# Designing a minibinder against a tRNA pseudouridine synthase

The target was tRNA pseudouridine synthase from Chloroflexota, possibly a single domain of it: MTGQDRYRATIEYDGTDFLGFQIQARGRTVQGEIEKTLQQVTQSSVRLDGAGRTDTGVHATGQVIAFNVKWKHSLTDLQRALNANLPDDIVISDLKL

The starting binder: MSPEEKARLVARLVEELLREMGIDARVFVRPDGPYVIANMKIKAVMEDGGLREATVQVKISRREFEKSPEEAARAFARLGVREFEAQ

A model of the two together, with the target as the first chain:
Amino acid sequence: MTGQDRYRATIEYDGTDFLGFQIQARGRTVQGEIEKTLQQVTQSSVRLDGAGRTDTGVHATGQVIAFNVKWKHSLTDLQRALNANLPDDIVISDLKL
Amino acid sequence: MSPEEKARLVARLVEELLREMGIDARVFVRPDGPYVIANMKIKAVMEDGGLREATVQVKISRREFEKSPEEAARAFARLGVREFEAQ
Repeated sequence: MTGQDRYRATIEYDGTDFLGFQIQARGRTVQGEIEKTLQQVTQSSVRLDGAGRTDTGVHATGQVIAFNVKWKHSLTDLQRALNANLPDDIVISDLKL
Repeated sequence: MSPEEKARLVARLVEELLREMGIDARVFVRPDGPYVIANMKIKAVMEDGGLREATVQVKISRREFEKSPEEAARAFARLGVREFEAQ
């Protein structure tokens, strides 16, 4: 994809209100919330490469994700925008190229 | 108590300490090499009445985290407030 860069980040989440990490036919999932937020912040459809899947209600402490997106501002700006728009039960950190 | 259970307990204790100070926060605690990290999504009403939101990251050594959950939580709370105020 021309003009896109590949980003890596660490996520943590309180899994209480999620069906799990991976998107399923329906229900609230961590991947779904992150992809929605990436769409909101970057104005493009973005699909995550996740490190694995978790069962309903499981908490993650340090799962690595990756995604490709075009972003013209700083890493700090992207991380701040993502955390500001993510629901309170997910946090992203250590964003890097 | 497992390391994961302790991390969740400490996170909840930090949230309670901050709430007692009038600070609304969601706290996530995880190990990271020789440290334990707390990421905090903080919302606070500033002195001018404005609401400020920020996500901050602080860390303590594993040795410090190995103290009681209450001691670890107090350390994280102190660092979190300091970091939030510095931004």

All structures and binding outcomes here are predictions, and none was checked by experiment.

1. K43A/Q57D sent computed binding sharply down from the starting design, the first running best, and the variant had no reliable pose. K43, on the binder's second strand, had formed a salt bridge with target D88, which alanine cannot do. Q57, on the third strand, had only grazed target S93 and D94, but an aspartate there may have been repelled by D94.

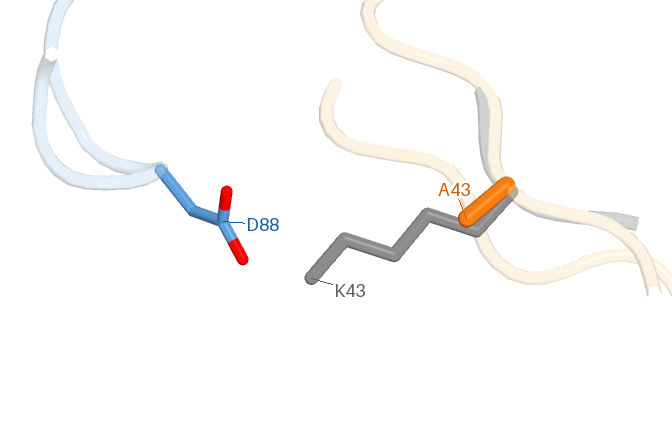
K43A beside target D88, with the variant laid onto the earlier design's pose, the old side chain gray, the new one orange and the target blue. Here and below, any dashes link polar atoms that lie close in one sampled model; the discussion ignores those that don't recur across predictions.

2. F28L/K43F ranked far lower than the running best and could not be placed on the target with confidence. F28, on the binder's first strand, had packed against target E12, Y13, D89, I90 and V91. Leucine is hydrophobic too, but lacks the ring's broad, flat face. The bridge to target D88 was removed as well, so either change could have been responsible.

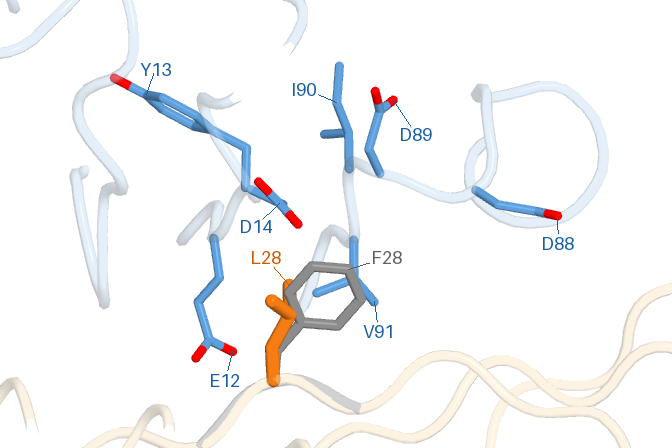
F28L among target E12, Y13, D89, I90 and V91, superposed on the earlier pose.

3. With R30P/Q57E, the modelled interface deteriorated severely, leaving no dependable pose. R30, on the binder's first strand, had made salt bridges with target E12 and D94, hydrogen-bonded to S93 and lain against T10, E12 and T61. Proline offers none of that polar chemistry and tends to disrupt strands, while the new glutamate put negative charge near target D94.

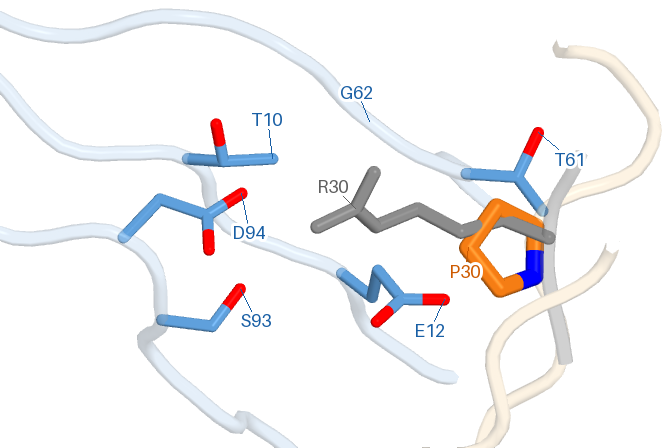
R30P near target T10, E12, T61, S93 and D94, superposed on the earlier pose.

4. R26H/V29F also ranked much lower, and its docking was uncertain. Both positions lie on the binder's first strand. R26 had paired with target D14 and rested on D89, an acidic patch probably less suited to a shorter, mostly neutral histidine. V29 had only brushed target E12 and T61, and a bulky ring there may have disturbed the strand.

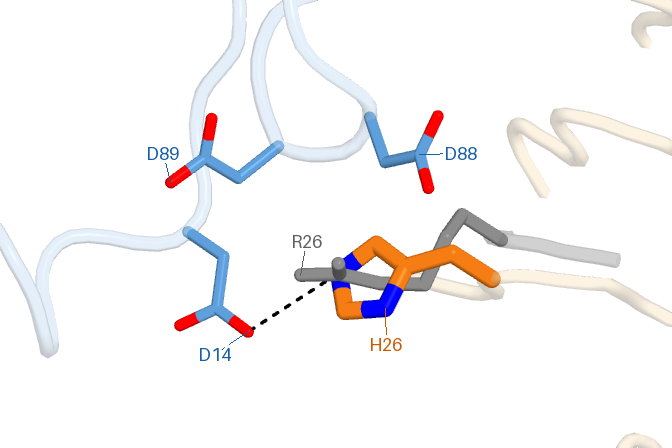
R26H with target D14, D88 and D89.

5. Computed binding fell steeply with R30Q/K41G, and no convincing complex emerged. K41, on the binder's second strand, had hydrogen-bonded to the backbone of target N83, L86, P87 and I90 while packing on D88 and V91. A lysine's ammonium group suits such a cluster of carbonyl oxygens, and glycine has nothing to put there. Glutamine, meanwhile, lacked the charge for R30's salt bridges.

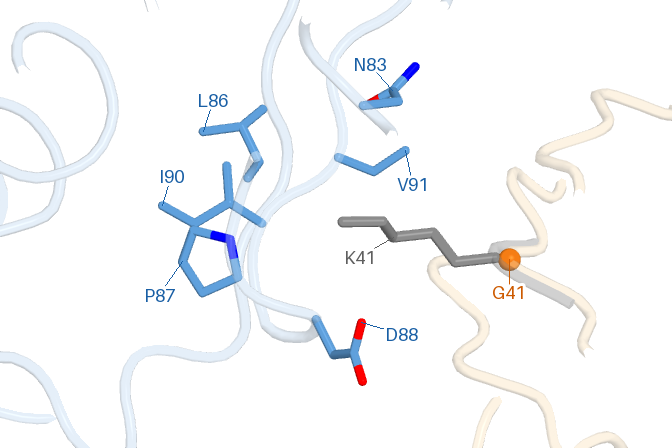
K41G facing target N83, L86, P87 and I90, superposed on the earlier pose.

6. N39H/K41N made the modelled interface deteriorate badly, with no trustworthy placement. N39, on the binder's second strand, had hydrogen-bonded to target E12 and packed on V91, a spot that histidine may have crowded. Asparagine at binder position 41 could still donate hydrogen bonds, but was uncharged and probably too short to reach the target backbone.

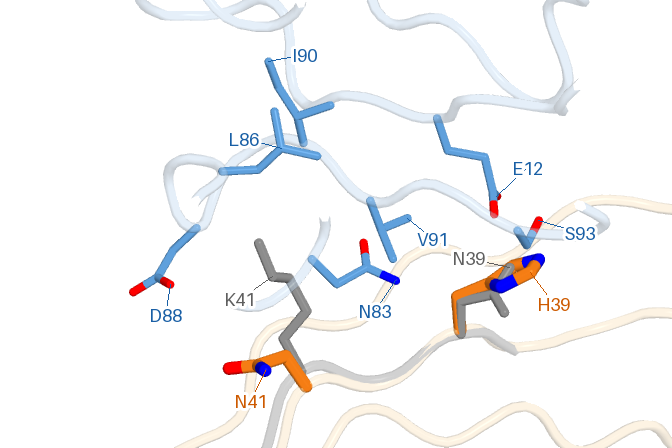
N39H/K41N with target E12, N83, L86, I90 and V91, superposed on the earlier pose.

7. K41R/K43L ranked far below the running best and gave no credible pose. Arginine preserved the charge at binder position 41, but its wide, planar tip may not have fitted where lysine's compact one did. Leucine also gave up the salt bridge to target D88, so arginine could not be judged separately.

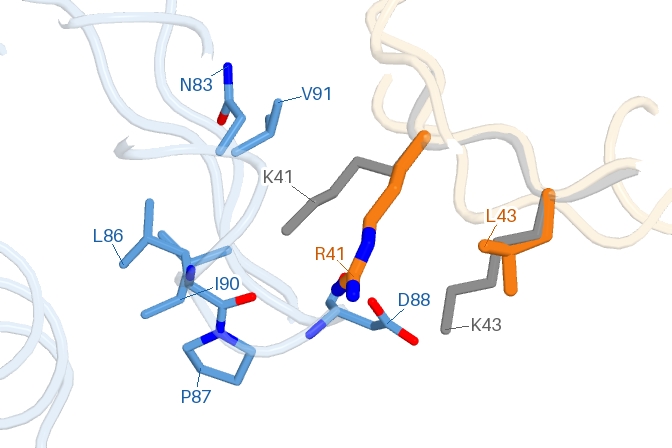
K41R/K43L near target N83, L86, P87, D88 and I90, superposed on the earlier pose.

8. For K41R/Q57K, computed binding again went down heavily, and the binding mode was unresolved. This time binder K43 was intact, and a lysine near target D94 should have been electrostatically reasonable. That suggested positive charge alone was not enough at binder position 41, although Q57K may have contributed.

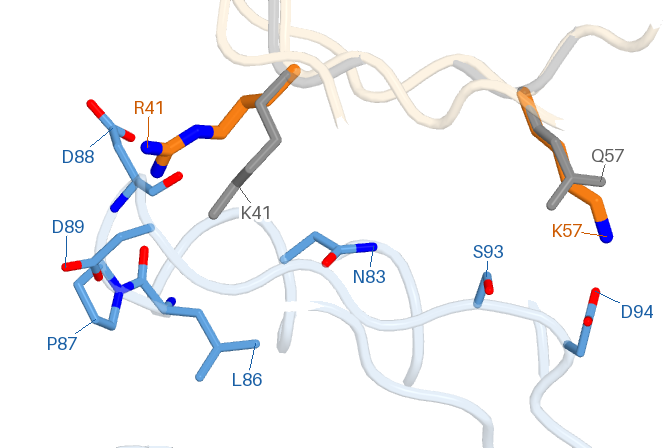
K41R/Q57K with target N83, L86, P87, S93 and D94, superposed on the earlier pose.

9. F28E/Q57A ranked much lower, without a well-defined complex. The change replaced the binder's ring with a carboxylate between target E12 and D89, presumably both losing packing and adding repulsion. Since Q57 had made so little contact, F28E seemed the likelier cause.

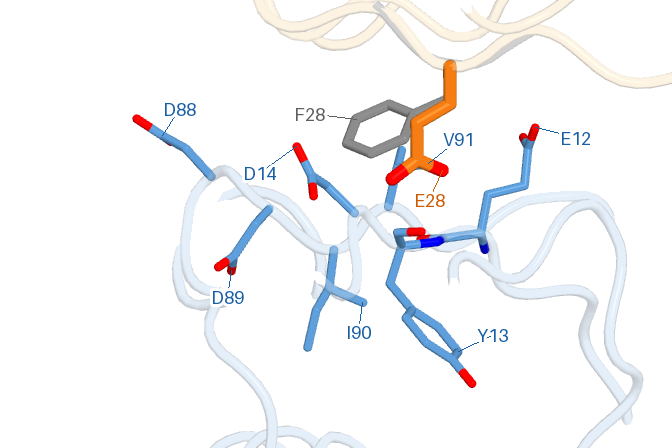
F28E among target E12, Y13, D89, I90 and V91, superposed on the earlier pose.

10. The modelled interface deteriorated drastically with R26K/R30T, and the pose became unreliable. Lysine at least retained a charge that could pair with target D14. Threonine sits well in strands, but is short and neutral, so it could not reproduce R30's bridges to target E12 and D94. That was plausibly the greater loss.

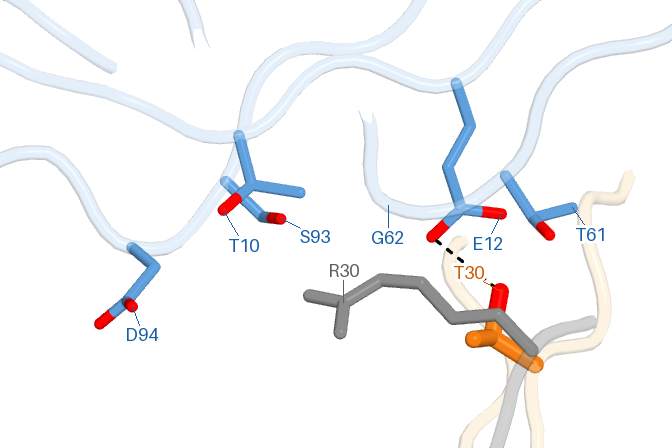
R30T with target T10, E12, T61, S93 and D94.

11. M40Q/A86S ranked higher and became the running best. Neither binder position, 40 on the second strand or 86 in the third helix, touched the target consistently before or after. Elsewhere, binder P31 came to rest on target T61, while K41 lost its hydrogen bond to the backbone of target L86 and its packing on D88. These shifts did not obviously explain the gain, which may have come indirectly through the binder's own structure.

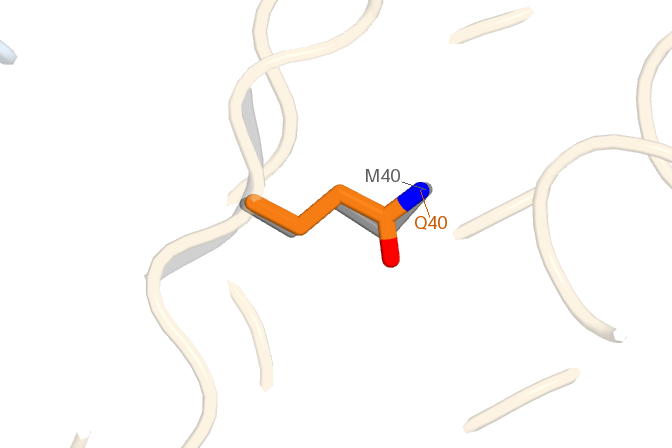
M40Q, with no target residue near enough to be drawn.

12. F28L/K41P, made on this new background, drove computed binding far down and left the docking in doubt. Proline removed the remaining hydrogen bonds from binder K41 to the backbone of target N83, P87 and I90, and could have distorted the second strand. Leucine again took away the aromatic surface that had lain on target Y13 and V91.

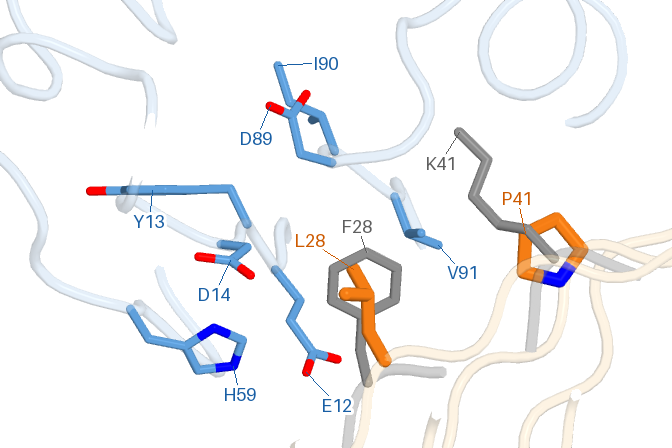
F28L/K41P with target E12, Y13, D89, I90 and V91.

13. F28L/K41Q likewise ranked far lower, with no settled pose. Glutamine is easier on a strand than proline and can donate hydrogen bonds, but its neutral amide would probably hold the target's carbonyls less well than lysine. With F28L present too, the two effects could not be separated.

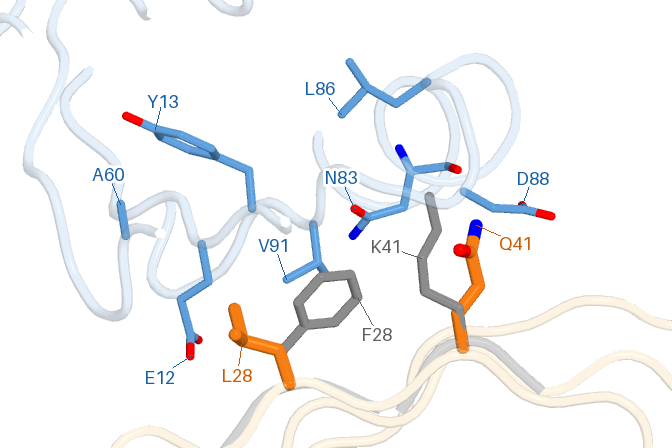
F28L/K41Q near target E12, Y13, N83, L86 and V91, superposed on the earlier pose.

14. With P31F/E53R the modelled interface improved, and this variant was carried forward as the running best. P31, on the binder's first strand, had packed on target T61, whereas F31 made no lasting contact; position 53, on the third strand, made none with either side chain. Binder K41 regained its hydrogen bond to the backbone of target L86 and its packing on D88. Removing a proline may have steadied the sheet, and E53R made the binder more positive toward an acidic site, but neither change was tested alone.

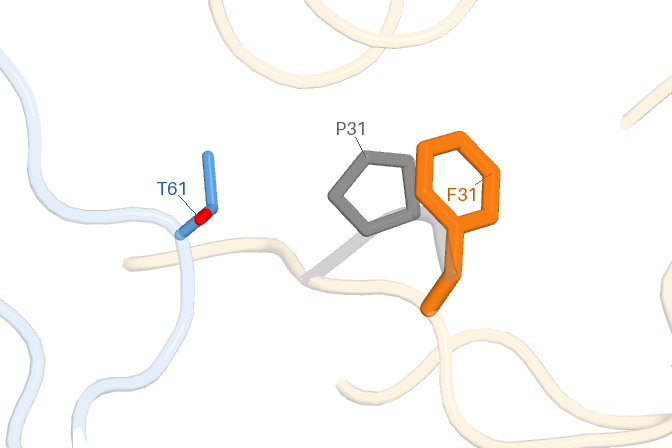
P31F beside target T61.

15. R26K/F28Y ranked lower than the running best, though the drop was not drastic. Binder K26 kept the salt bridge to target D14 and packed against it, but no longer lay on D89. Binder Y28 still packed on target E12, Y13, D89 and V91 and added hydrogen bonds to the backbone of D88 and D89, while losing I90. The new bonds apparently did not make up for the lost packing, and either change could have carried the cost.

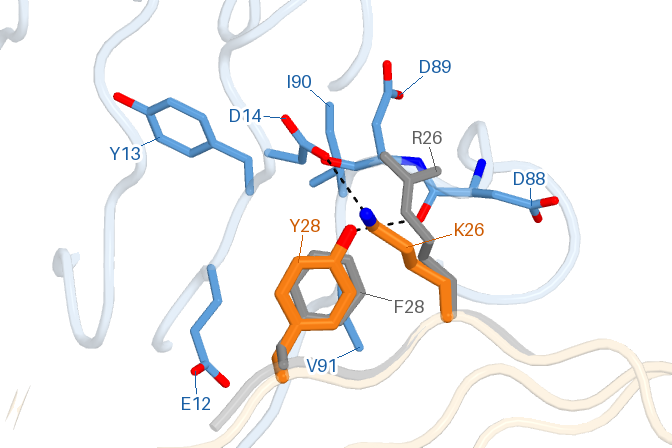
R26K/F28Y with target E12, Y13, D14, D88, D89, I90 and V91.

16. Computed binding went down sharply with F28Y/K41Q, and the complex could no longer be modelled reliably. Tyrosine had been compatible with a defined pose in the previous variant, so suspicion fell mainly on the loss of binder K41 and its hydrogen bonds to the backbone of target N83, L86, P87 and I90.

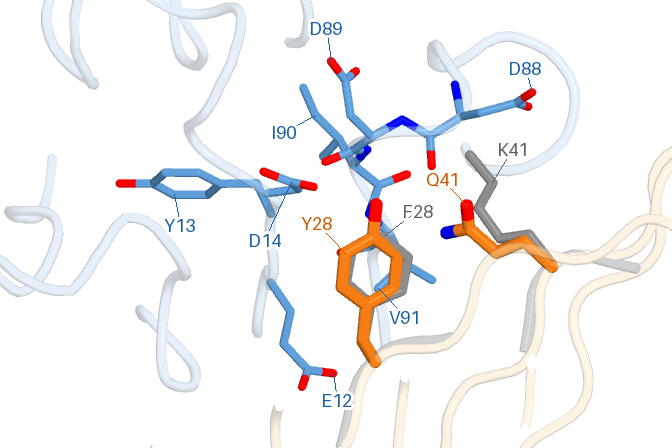
F28Y/K41Q near target E12, Y13, D88, D89, I90 and V91, superposed on the earlier pose.

17. R26N/F28H caused the modelled interface to deteriorate greatly, with no secure pose. Asparagine could not form a salt bridge with target D14. Histidine kept a ring at binder position 28, but a smaller, more polar one that was probably a poorer match for target Y13, I90 and V91.

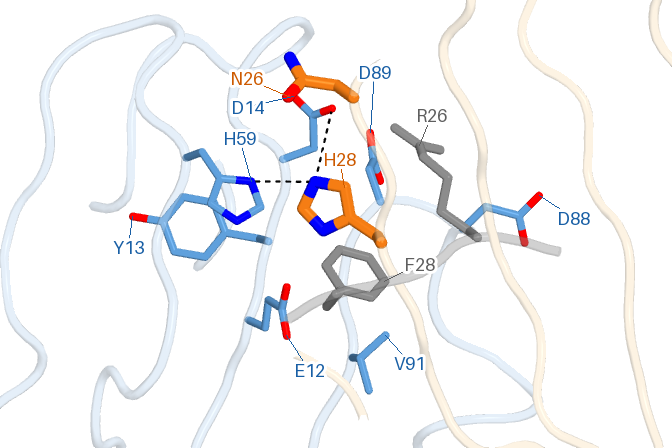
R26N/F28H with target E12, Y13, D14, D89 and V91.

18. R8W/R26Y ranked far lower, and its position on the target was uncertain. R8, in the binder's first helix, had packed on target H59, where a rigid tryptophan may have been hard to accommodate. Tyrosine, like histidine and asparagine before it at binder position 26, lacked a firm positive charge for target D14.

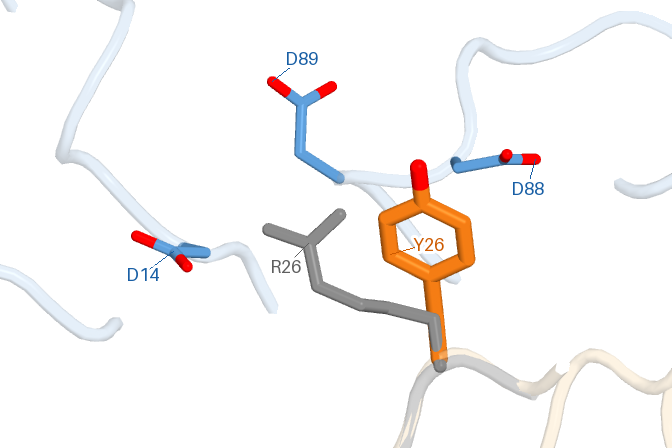
R26Y near target D14, D88 and D89, superposed on the earlier pose.

19. R30W/N39V brought a large fall in computed binding and no believable pose. In the running best, binder R30 had bridged target E12 and D94 and hydrogen-bonded to S93, while N39 had also bonded to E12. The two hydrophobic replacements probably left those carboxylates covered but short of partners.

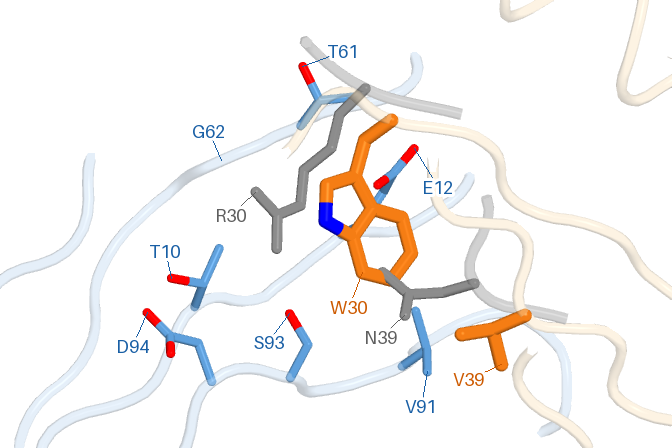
R30W/N39V with target T10, E12, T61, V91, S93 and D94.

The overall best was variant 14, carrying P31F/M40Q/E53R/A86S. It ranked far higher than the start, and its interface was predicted with confidence.

Its sequence: MSPEEKARLVARLVEELLREMGIDARVFVRFDGPYVIANQKIKAVMEDGGLRRATVQVKISRREFEKSPEEAARAFARLGVREFESQ

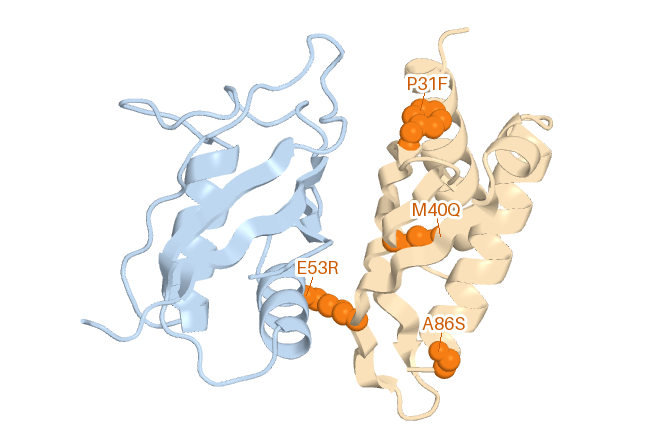
The final complex, with the target pale blue, the binder pale orange and the side chains that differ from the start as orange spheres.

Against this target, the predictions favor a sheet that presents positive side chains around an aromatic ring. On the binder, that means phenylalanine at 28, lying on target Y13, I90 and V91, and lysine at 41, reaching the backbone of target N83, L86, P87 and I90. It also means arginine at 30 for target E12, S93 and D94, a positive residue at 26 for D14, with arginine the safer choice, and lysine at 43 for D88. Binder N39 adds a small hydrogen-bond donor for target E12, while binder R8 and T55 pack on target H59 and N83, although T55 was never varied.

The models argue against removing these charges, adding acids near the target's carboxylates, putting proline at contact positions in the strands, or shrinking the ring at binder position 28. Even variants with conservative changes such as K41R or F28Y ranked lower. Because changes always came in pairs, each single preference remains an inference. The predicted gains came from keeping the main contact residues and changing positions that made little or no contact with the target.